# Minibinder variants against a dUTPase-like domain-containing protein

The target is a dUTPase-like domain-containing protein.

Target sequence: MNEKINVNPMIVRKLGLVKFGKYTEIQQVGIDLTIAEDVYLKHSEHKAVRLNEIVSVPDEMFALIFSRSTFNRQGILITSTVFEPGWRGIPTVSIYNLSGVDISIVKDTRIAQIIFFKADAASVYNGQYQNQFLEGENEK

Starting binder: SEEERQRELYRTFLRVLSGMSSESVARLLAGNQEAQEEGAGGGVDPQEVVEIALVIEAAQLVLRRQARERARRQ

Modelled complex:
Amino acid sequence: MNEKINVNPMIVRKLGLVKFGKYTEIQQVGIDLTIAEDVYLKHSEHKAVRLNEIVSVPDEMFALIFSRSTFNRQGILITSTVFEPGWRGIPTVSIYNLSGVDISIVKDTRIAQIIFFKADAASVYNGQYQNQFLEGENEK
Amino acid sequence: SEEERQRELYRTFLRVLSGMSSESVARLLAGNQEAQEEGAGGGVDPQEVVEIALVIEAAQLVLRRQARERARRQ
């Protein structure tokens, strides 16, 4: 059987489904995404943070974002969401600091990994976050 | 050879894109055309320029094939 569960991250990149920044990095099954700005979190604080990469999900795929193990081991929870068929935008993730100490994460740090999958979808995305943070790119 | 790698990559693009709807392929085509226009300003990796061109070519071919298939069914 030649069926694969994920879409090869090299093909994801080459098809333009993730627009790479300088520090975006291909991993074995997915792509590490990077934080767009420095973030400071007091203990027990959470913040929604923007990533650098533009993500485009075809109607026949979906994507999931997971935190990197480095952060999980420190008690830093990065919440993932489903990136639904047909969505395009710059992702936001939430970071919860459960480490017991104040933390700083520097701009362009790889904080999460995205993985694409073939979808047997009920419908395509038709929500309010379509083209999130792409305002300036549509004008060029 | 580099030509062989590009042919193999092109075949992979065709295979993946052929499994997608015309609407999905058209959206992917538009996004890659936008990326190609942005890269025309210079400072872009030459290998990336070639790869974007291959994706565009593959997407256009898939759309033509899908359009012909729809016409045959009518």
């Amino acid at each position: 059987m030649n069926e694969k569960i994920n879409v090869n991250p090299m093909i994801v990149r080459k098809l333009g489904l993730v627009k790479f920044g300088k520090y975006t990095e291909i991993q074995q099954v997915g792509i590490d995404l990077t934080i767009a700005e420095d973030v400071y979190l007091k203990h027990s604080e959470h913040k929604a943070v923007r990533l650098n990469e533009i993500v485009s999900v075809p109607d026949e795929m979906f994507a999931l974002i997971f935190s990197r193990s480095t952060f999980n081991r420190q008690g830093i929870l990065i919440t993932s969401t489903v990136f639904e068929p047909g969505w395009r935008g710059i992702p936001t993730v939430s970071i919860y600091n459960l480490s017991g100490v104040d933390i700083s994460i520097v701009k362009d740090t790889r904080i999460a990994q995205i993985i694409f999958f073939k979808a047997d979808a009920a419908s395509v995305y038709n929500g309010q976050y379509q083209n999130q943070f792409l305002e300036g790119e549509n004008e060029k | 050879s580099e030509e062989e790698r590009q042919r193999e990559l092109y075949r992979t693009f065709l295979r993946v894109l052929s499994g997608m709807s015309s609407e999905s392929v058209a959206r992917l085509l538009a996004g890659n055309q936008e990326a190609q226009e942005e890269g025309a300003g210079g400072g872009v990796d030459p290998q990336e320029v070639v790869e974007i061109a291959l994706v565009i070519e593959a997407a256009q071919l898939v759309l033509r094939r899908q359009a012909r298939e729809r016409a045959r069914r009518q």

All structures and binding outcomes here are computed predictions, not measurements.

## Helix 2 and the loop before it

Step 1. Binder N32, in helix 2, hydrogen-bonds to the backbone of target L15. What does N32->E do to predicted affinity?

Result: It reduces it, and the start remains the working design. The variant has no reliable pose. Glutamate's side chain cannot donate a hydrogen bond as an amide can, which may cost it the backbone contact.

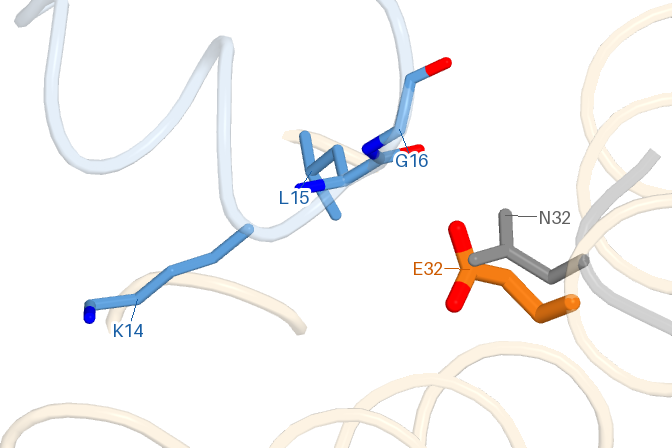
N32->E near target K14, L15 and G16, with the old side chain gray, the new one orange and target residues blue. Only one of the repeated predictions is pictured each time, with dashes for its possible hydrogen bonds; the description keeps to bonds found in a majority of the models.

Step 2. Binder S21, in the loop before helix 2, holds target E60 through side-chain and backbone hydrogen bonds. How does S21->N rate as a change to binding?

Result: Beneficial, by prediction, and it enters the working design. N21 keeps the bonds to E60 and adds one to target D59. The longer amide probably spans both acidic residues.

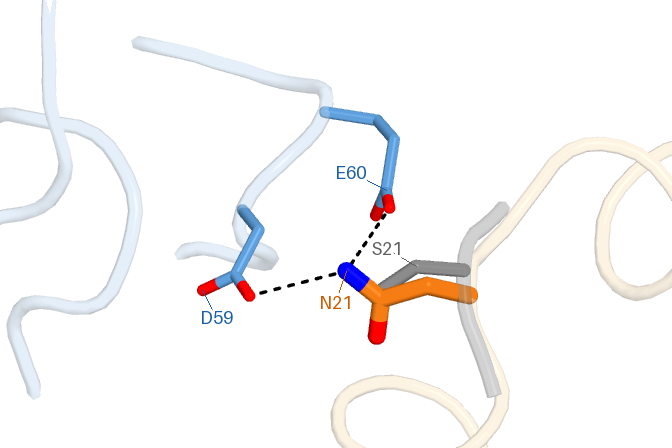
S21->N beside target D59 and E60.

Step 3. Binder N21 bonds to target D59 and E60, while binder E51, in helix 3, lies against target K14 in a salt bridge. Were the binder to carry N21->Y and E51->D, how would it fare?

Result: Far worse than the working design in prediction, with no dependable pose. Tyrosine may be too bulky to reproduce the amide's bonds, but this step cannot separate the two mutations.

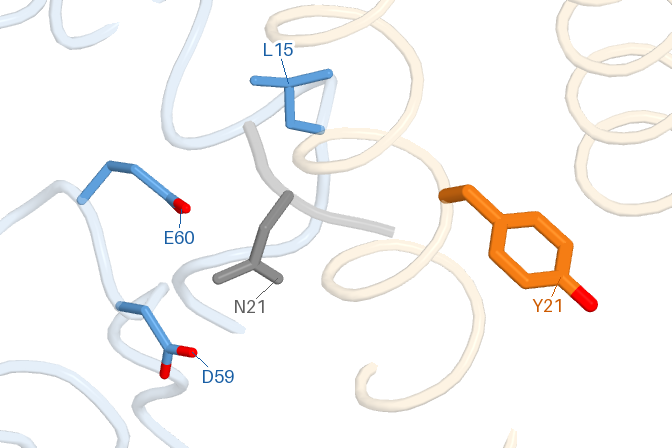
N21->Y, overlaid on the earlier design's pose, with target L15, D59 and E60.

Step 4. Binder R27, in helix 2, forms a salt bridge with target D59. Would R27->H compromise the binder's hold?

Result: Yes, the modelled hold loosens. H27 instead touches and hydrogen-bonds to target R88. Binder S24 gains contact with target P58 but loses its bond to E60, and binder L28 reaches target L17. These gains apparently do not repay the losses at the acidic pair.

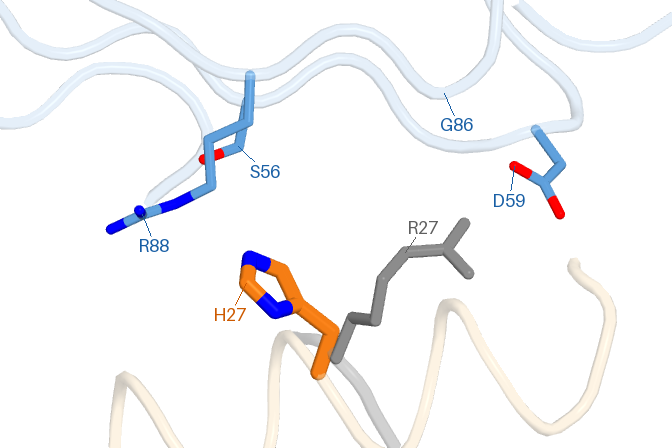
R27->H among target S56, D59, G86 and R88.

Step 5. Binder S24, in helix 2, hydrogen-bonds to target D59, its backbone included, and to E60. Binder E48, in helix 3, forms a salt bridge with target R13. With S24->D and E48->Q, does binding drop?

Result: Yes, predicted binding drops, and the pose is uncertain. Aspartate probably meets repulsion from the acidic pair, and glutamine gives up the charge that pairs with R13. Either could be responsible.

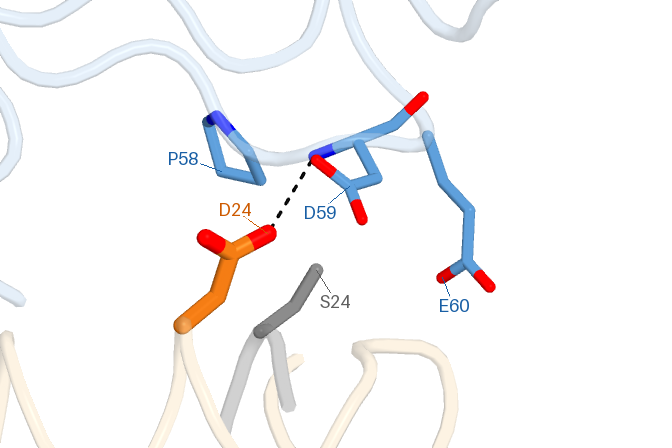
S24->D beside target P58, D59 and E60.

Step 6. Binder N21 offers its amide to target D59 and E60. Does N21->D favor binding or disfavor it?

Result: It strongly disfavors predicted binding, and no convincing pose emerges. Aspartate is nearly the same size as asparagine, so the likely cause is a negative charge replacing a hydrogen-bond donor beside two acids.

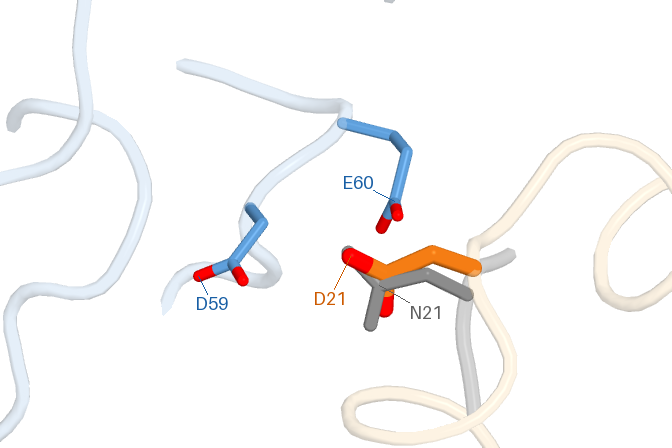
N21->D next to target D59 and E60.

Step 7. N21->I puts a branched hydrocarbon in place of the same binder amide, which bonds to target D59 and E60. What does this do to affinity?

Result: It sharply reduces computed affinity and leaves the binder's placement unresolved. Isoleucine's side chain cannot hydrogen-bond, which suggests that avoiding negative charge is not enough here.

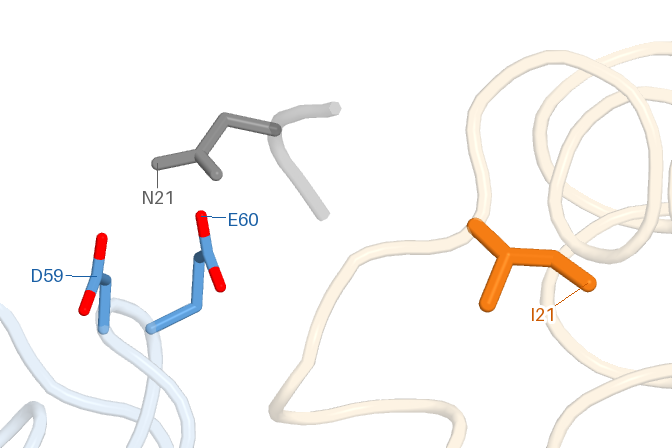
N21->I, superimposed on the earlier design's pose, with target D59 and E60.

Step 8. Binder L28, in helix 2, rests against target L15. How does L28->I rate as a change to binding?

Result: It is predicted to help and joins the working design. I28 settles against target L17. Isoleucine is still hydrophobic but branches nearer the backbone, a shape that may suit this leucine patch better.

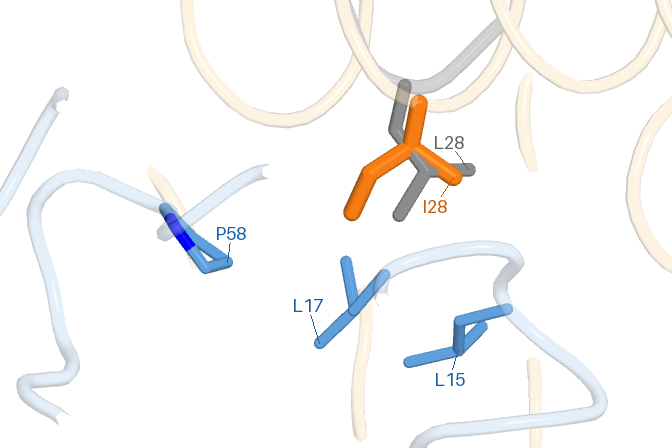
L28->I with target L15, L17 and P58.

## The charge pairs and their supporting helices

Step 9. Binder E23, in helix 2, sits near the like charge of target D59, and binder E51 lies against target K14 in a salt bridge. Were the binder to carry E23->R and E51->D, how would it fare?

Result: Far better in prediction, and both mutations enter the working design. R23 forms a salt bridge with D59, while D51 keeps the bridge to K14 without the packing. Binder R27 trades its bridge to D59 for a hydrogen bond to the backbone of target G86, binder S24 gains contact with target P58, and binder R5 comes near the like charge of K14. Turning repulsion into attraction at D59 is a plausible explanation, although neither mutation is tested alone.

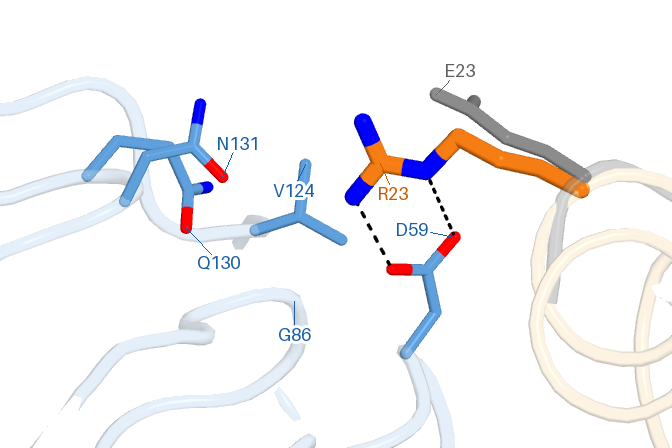
E23->R with target D59, G86, V124, Q130 and N131.

Step 10. Binder L17, in helix 1, only grazes target L15. Would L17->M compromise the hold?

Result: Yes, severely according to the prediction, and no trustworthy pose is found. So slight a contact does not explain the loss, though methionine might disturb the binder's own packing.

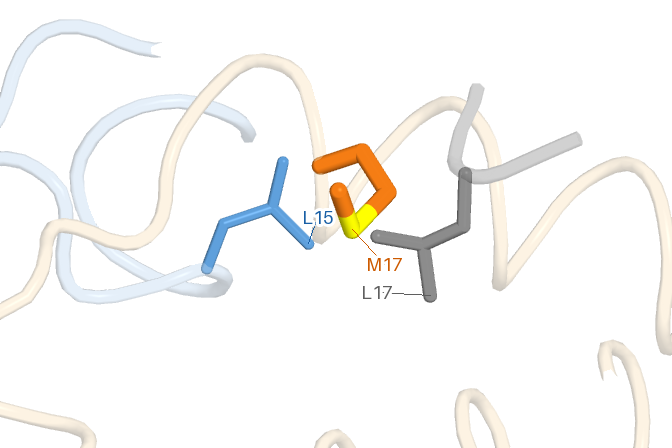
Binder L17->M, placed on the earlier design's pose, near target L15.

Step 11. Binder R23 pairs with target D59, while binder S24 touches target P58 and hydrogen-bonds to E60 and the backbone of D59. With R23->H and S24->Y, does binding drop?

Result: Yes, predicted binding falls steeply, with no settled pose. Histidine, mostly neutral, probably forfeits the salt bridge, and tyrosine may crowd a site that fits serine. Their separate shares are unknown.

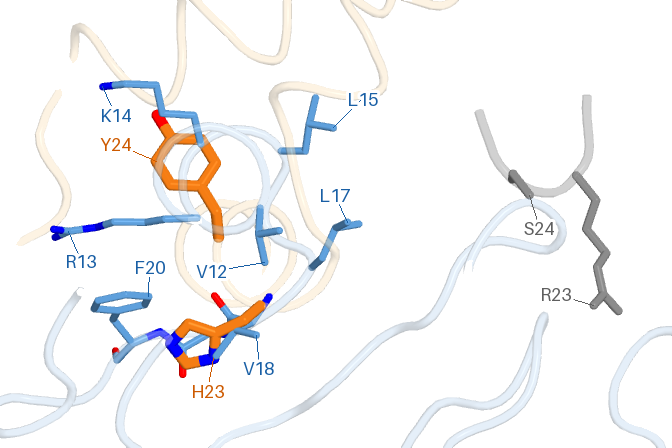
S24->Y and R23->H, overlaid on the earlier design's pose, with target residues including R13, K14, L15 and L17.

Step 12. Binder E57, in helix 3, makes no consistent contact with the target. Does E57->R favor binding or disfavor it?

Result: It heavily disfavors modelled binding, and the binder cannot be placed reliably. The contacts offer no explanation. Reversing the charge might affect the binder's fold or overall electrostatics.

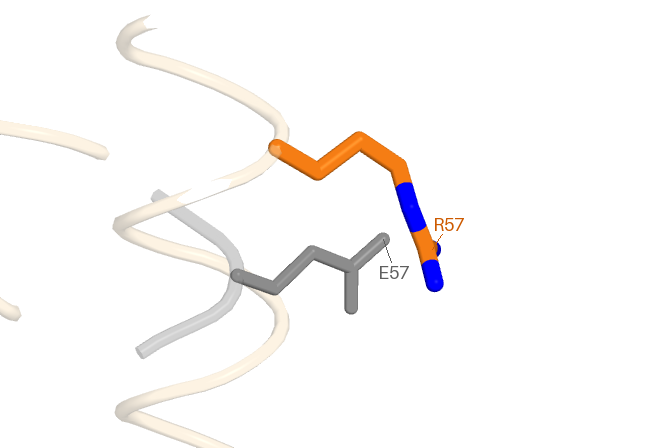
E57->R on the earlier design's pose, with no target residue close enough to draw.

Step 13. L17->V shortens the helix 1 side chain of the binder that brushes target L15. What does it do to affinity?

Result: It leaves predicted affinity about the same, and the working design keeps leucine. V17 also brushes target L15, while binder I28 loses a contact it has with L15 in the working design. Why valine is tolerated and methionine is not remains unclear from the contacts.

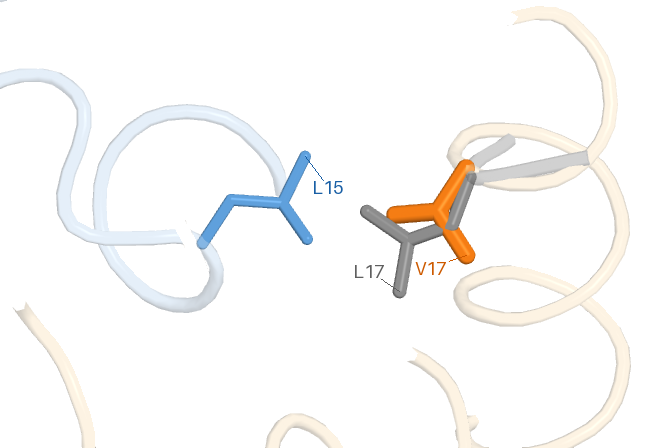
Binder L17->V near target L15.

Step 14. Binder N32 bonds to the backbone of target L15, and binder E57 has no regular partner on the target. How do N32->Q and E57->R rate together?

Result: Very harmful to predicted binding, with the pose left in doubt. E57->R alone causes a large loss in step 12 and could account for this one, so little can be concluded about glutamine.

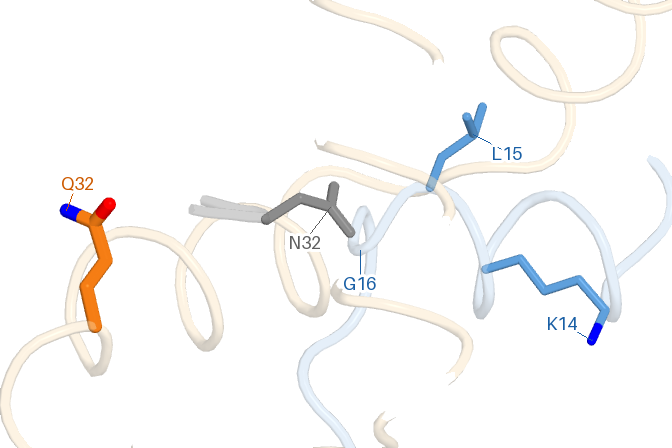
N32->Q, superimposed on the earlier design's pose, with target K14, L15 and G16.

## Around target K14, the leucine patch and the acidic loop

Step 15. Binder D51, in helix 3, forms a salt bridge with target K14. Were the binder to carry D51->Q, how would it fare?

Result: It is expected to bind less well than the working design. Q51 lies against K14 without a salt bridge, and binder T12 loses contact with target I11. Binder R5 is no longer close to K14, but that relief from like charge apparently falls short of the losses.

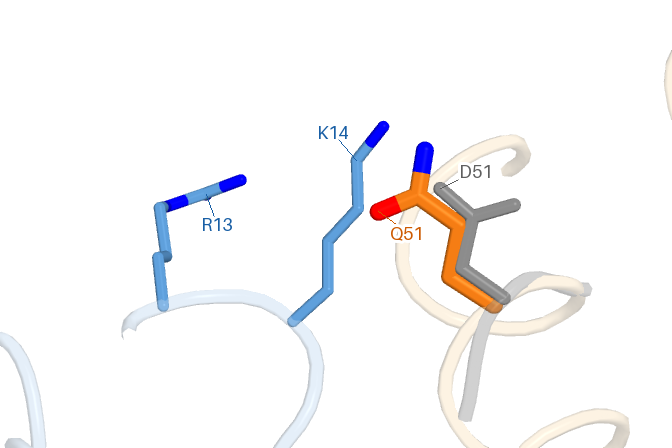
D51->Q beside target R13 and K14.

Step 16. Binder R23 and D51 form salt bridges with target D59 and K14, respectively. Would R23->T with D51->L compromise the hold?

Result: Yes, the computed hold weakens greatly. T23 hardly reaches D59, and L51 only leans on K14. Losing both charge pairs is the likely cause, though the cost cannot be divided between them.

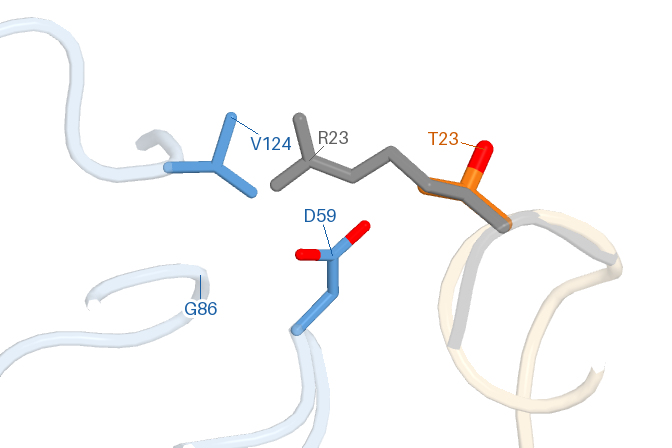
R23->T with target D59, G86 and V124.

Step 17. Binder I28, in helix 2, nestles against target L15 and L17. With I28->R, does binding drop?

Result: Yes, predicted binding drops a long way, and no credible pose remains. A long, charged side chain is probably a poor match for two leucines, which offer little to replace the water it must shed.

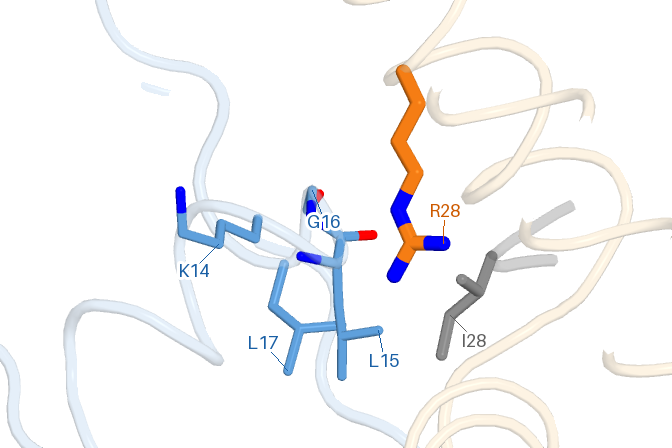
I28->R, set on the earlier design's pose, with target K14, L15, G16 and L17.

Step 18. In the binder's loop, N21 rests against target D59, hydrogen-bonds to D59 and E60, and has a backbone bond to E60. Does N21->T favor binding or disfavor it?

Result: It disfavors predicted binding, so asparagine stays. T21 keeps the other contacts but loses the side-chain bond to E60. A short hydroxyl side chain seems to serve only one of the two acids, as serine does in the starting binder.

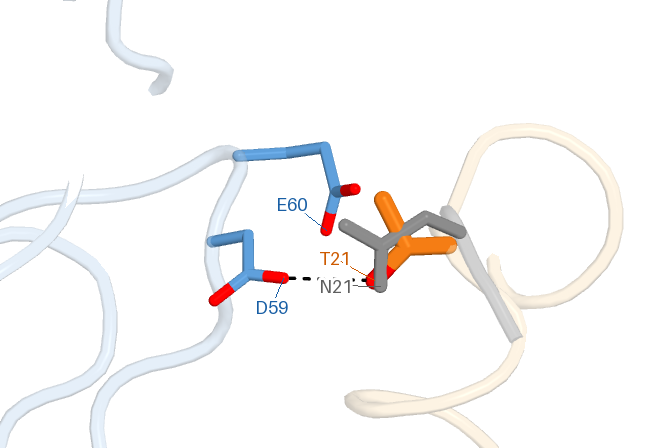
N21->T beside target D59 and E60.

## The interface as a whole

The best design overall is the working design from step 9. It carries S21->N, E23->R, L28->I and E51->D, and is predicted to bind far better than the start, with a confidently modelled interface.

Final sequence: SEEERQRELYRTFLRVLSGMNSRSVARILAGNQEAQEEGAGGGVDPQEVVDIALVIEAAQLVLRRQARERARRQ

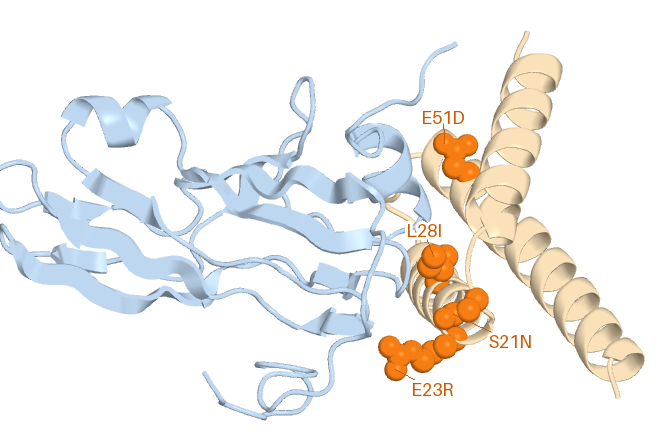
The whole final complex, with the target pale blue, the binder pale orange and side chains that differ from the start as orange spheres.

At the target's acidic loop, D59 and E60, the predictions favor hydrogen-bond donors and positive charge. Binder position 21 does best with asparagine, which reaches both acids. Serine and threonine do less well, and aspartate and isoleucine far less. The best design also has arginine at 23 and a small serine at 24, though these positions are varied only in paired mutations. Arginine at 27, bonded to the backbone of target G86, is preferred over histidine.

At target L15 and L17, the predictions favor hydrophobic packing, with isoleucine ahead of leucine at binder position 28, and asparagine at 32 bonding to the target backbone. Target K14 appears to want an acidic partner at binder position 51. Binder L9, T12, F13, M20 and V55 add packing, and binder E38 pairs with target K19, but their importance is untested.

The predictions argue against acids or bulky aromatics facing the acidic loop, although the aromatics appear only in pairs. They also discourage arginine at binder position 28, glutamate at 32 and removing the charge at 51. Binder L17 and E57 deserve caution too: despite little or no target contact, L17->M and E57->R each bring a large predicted loss.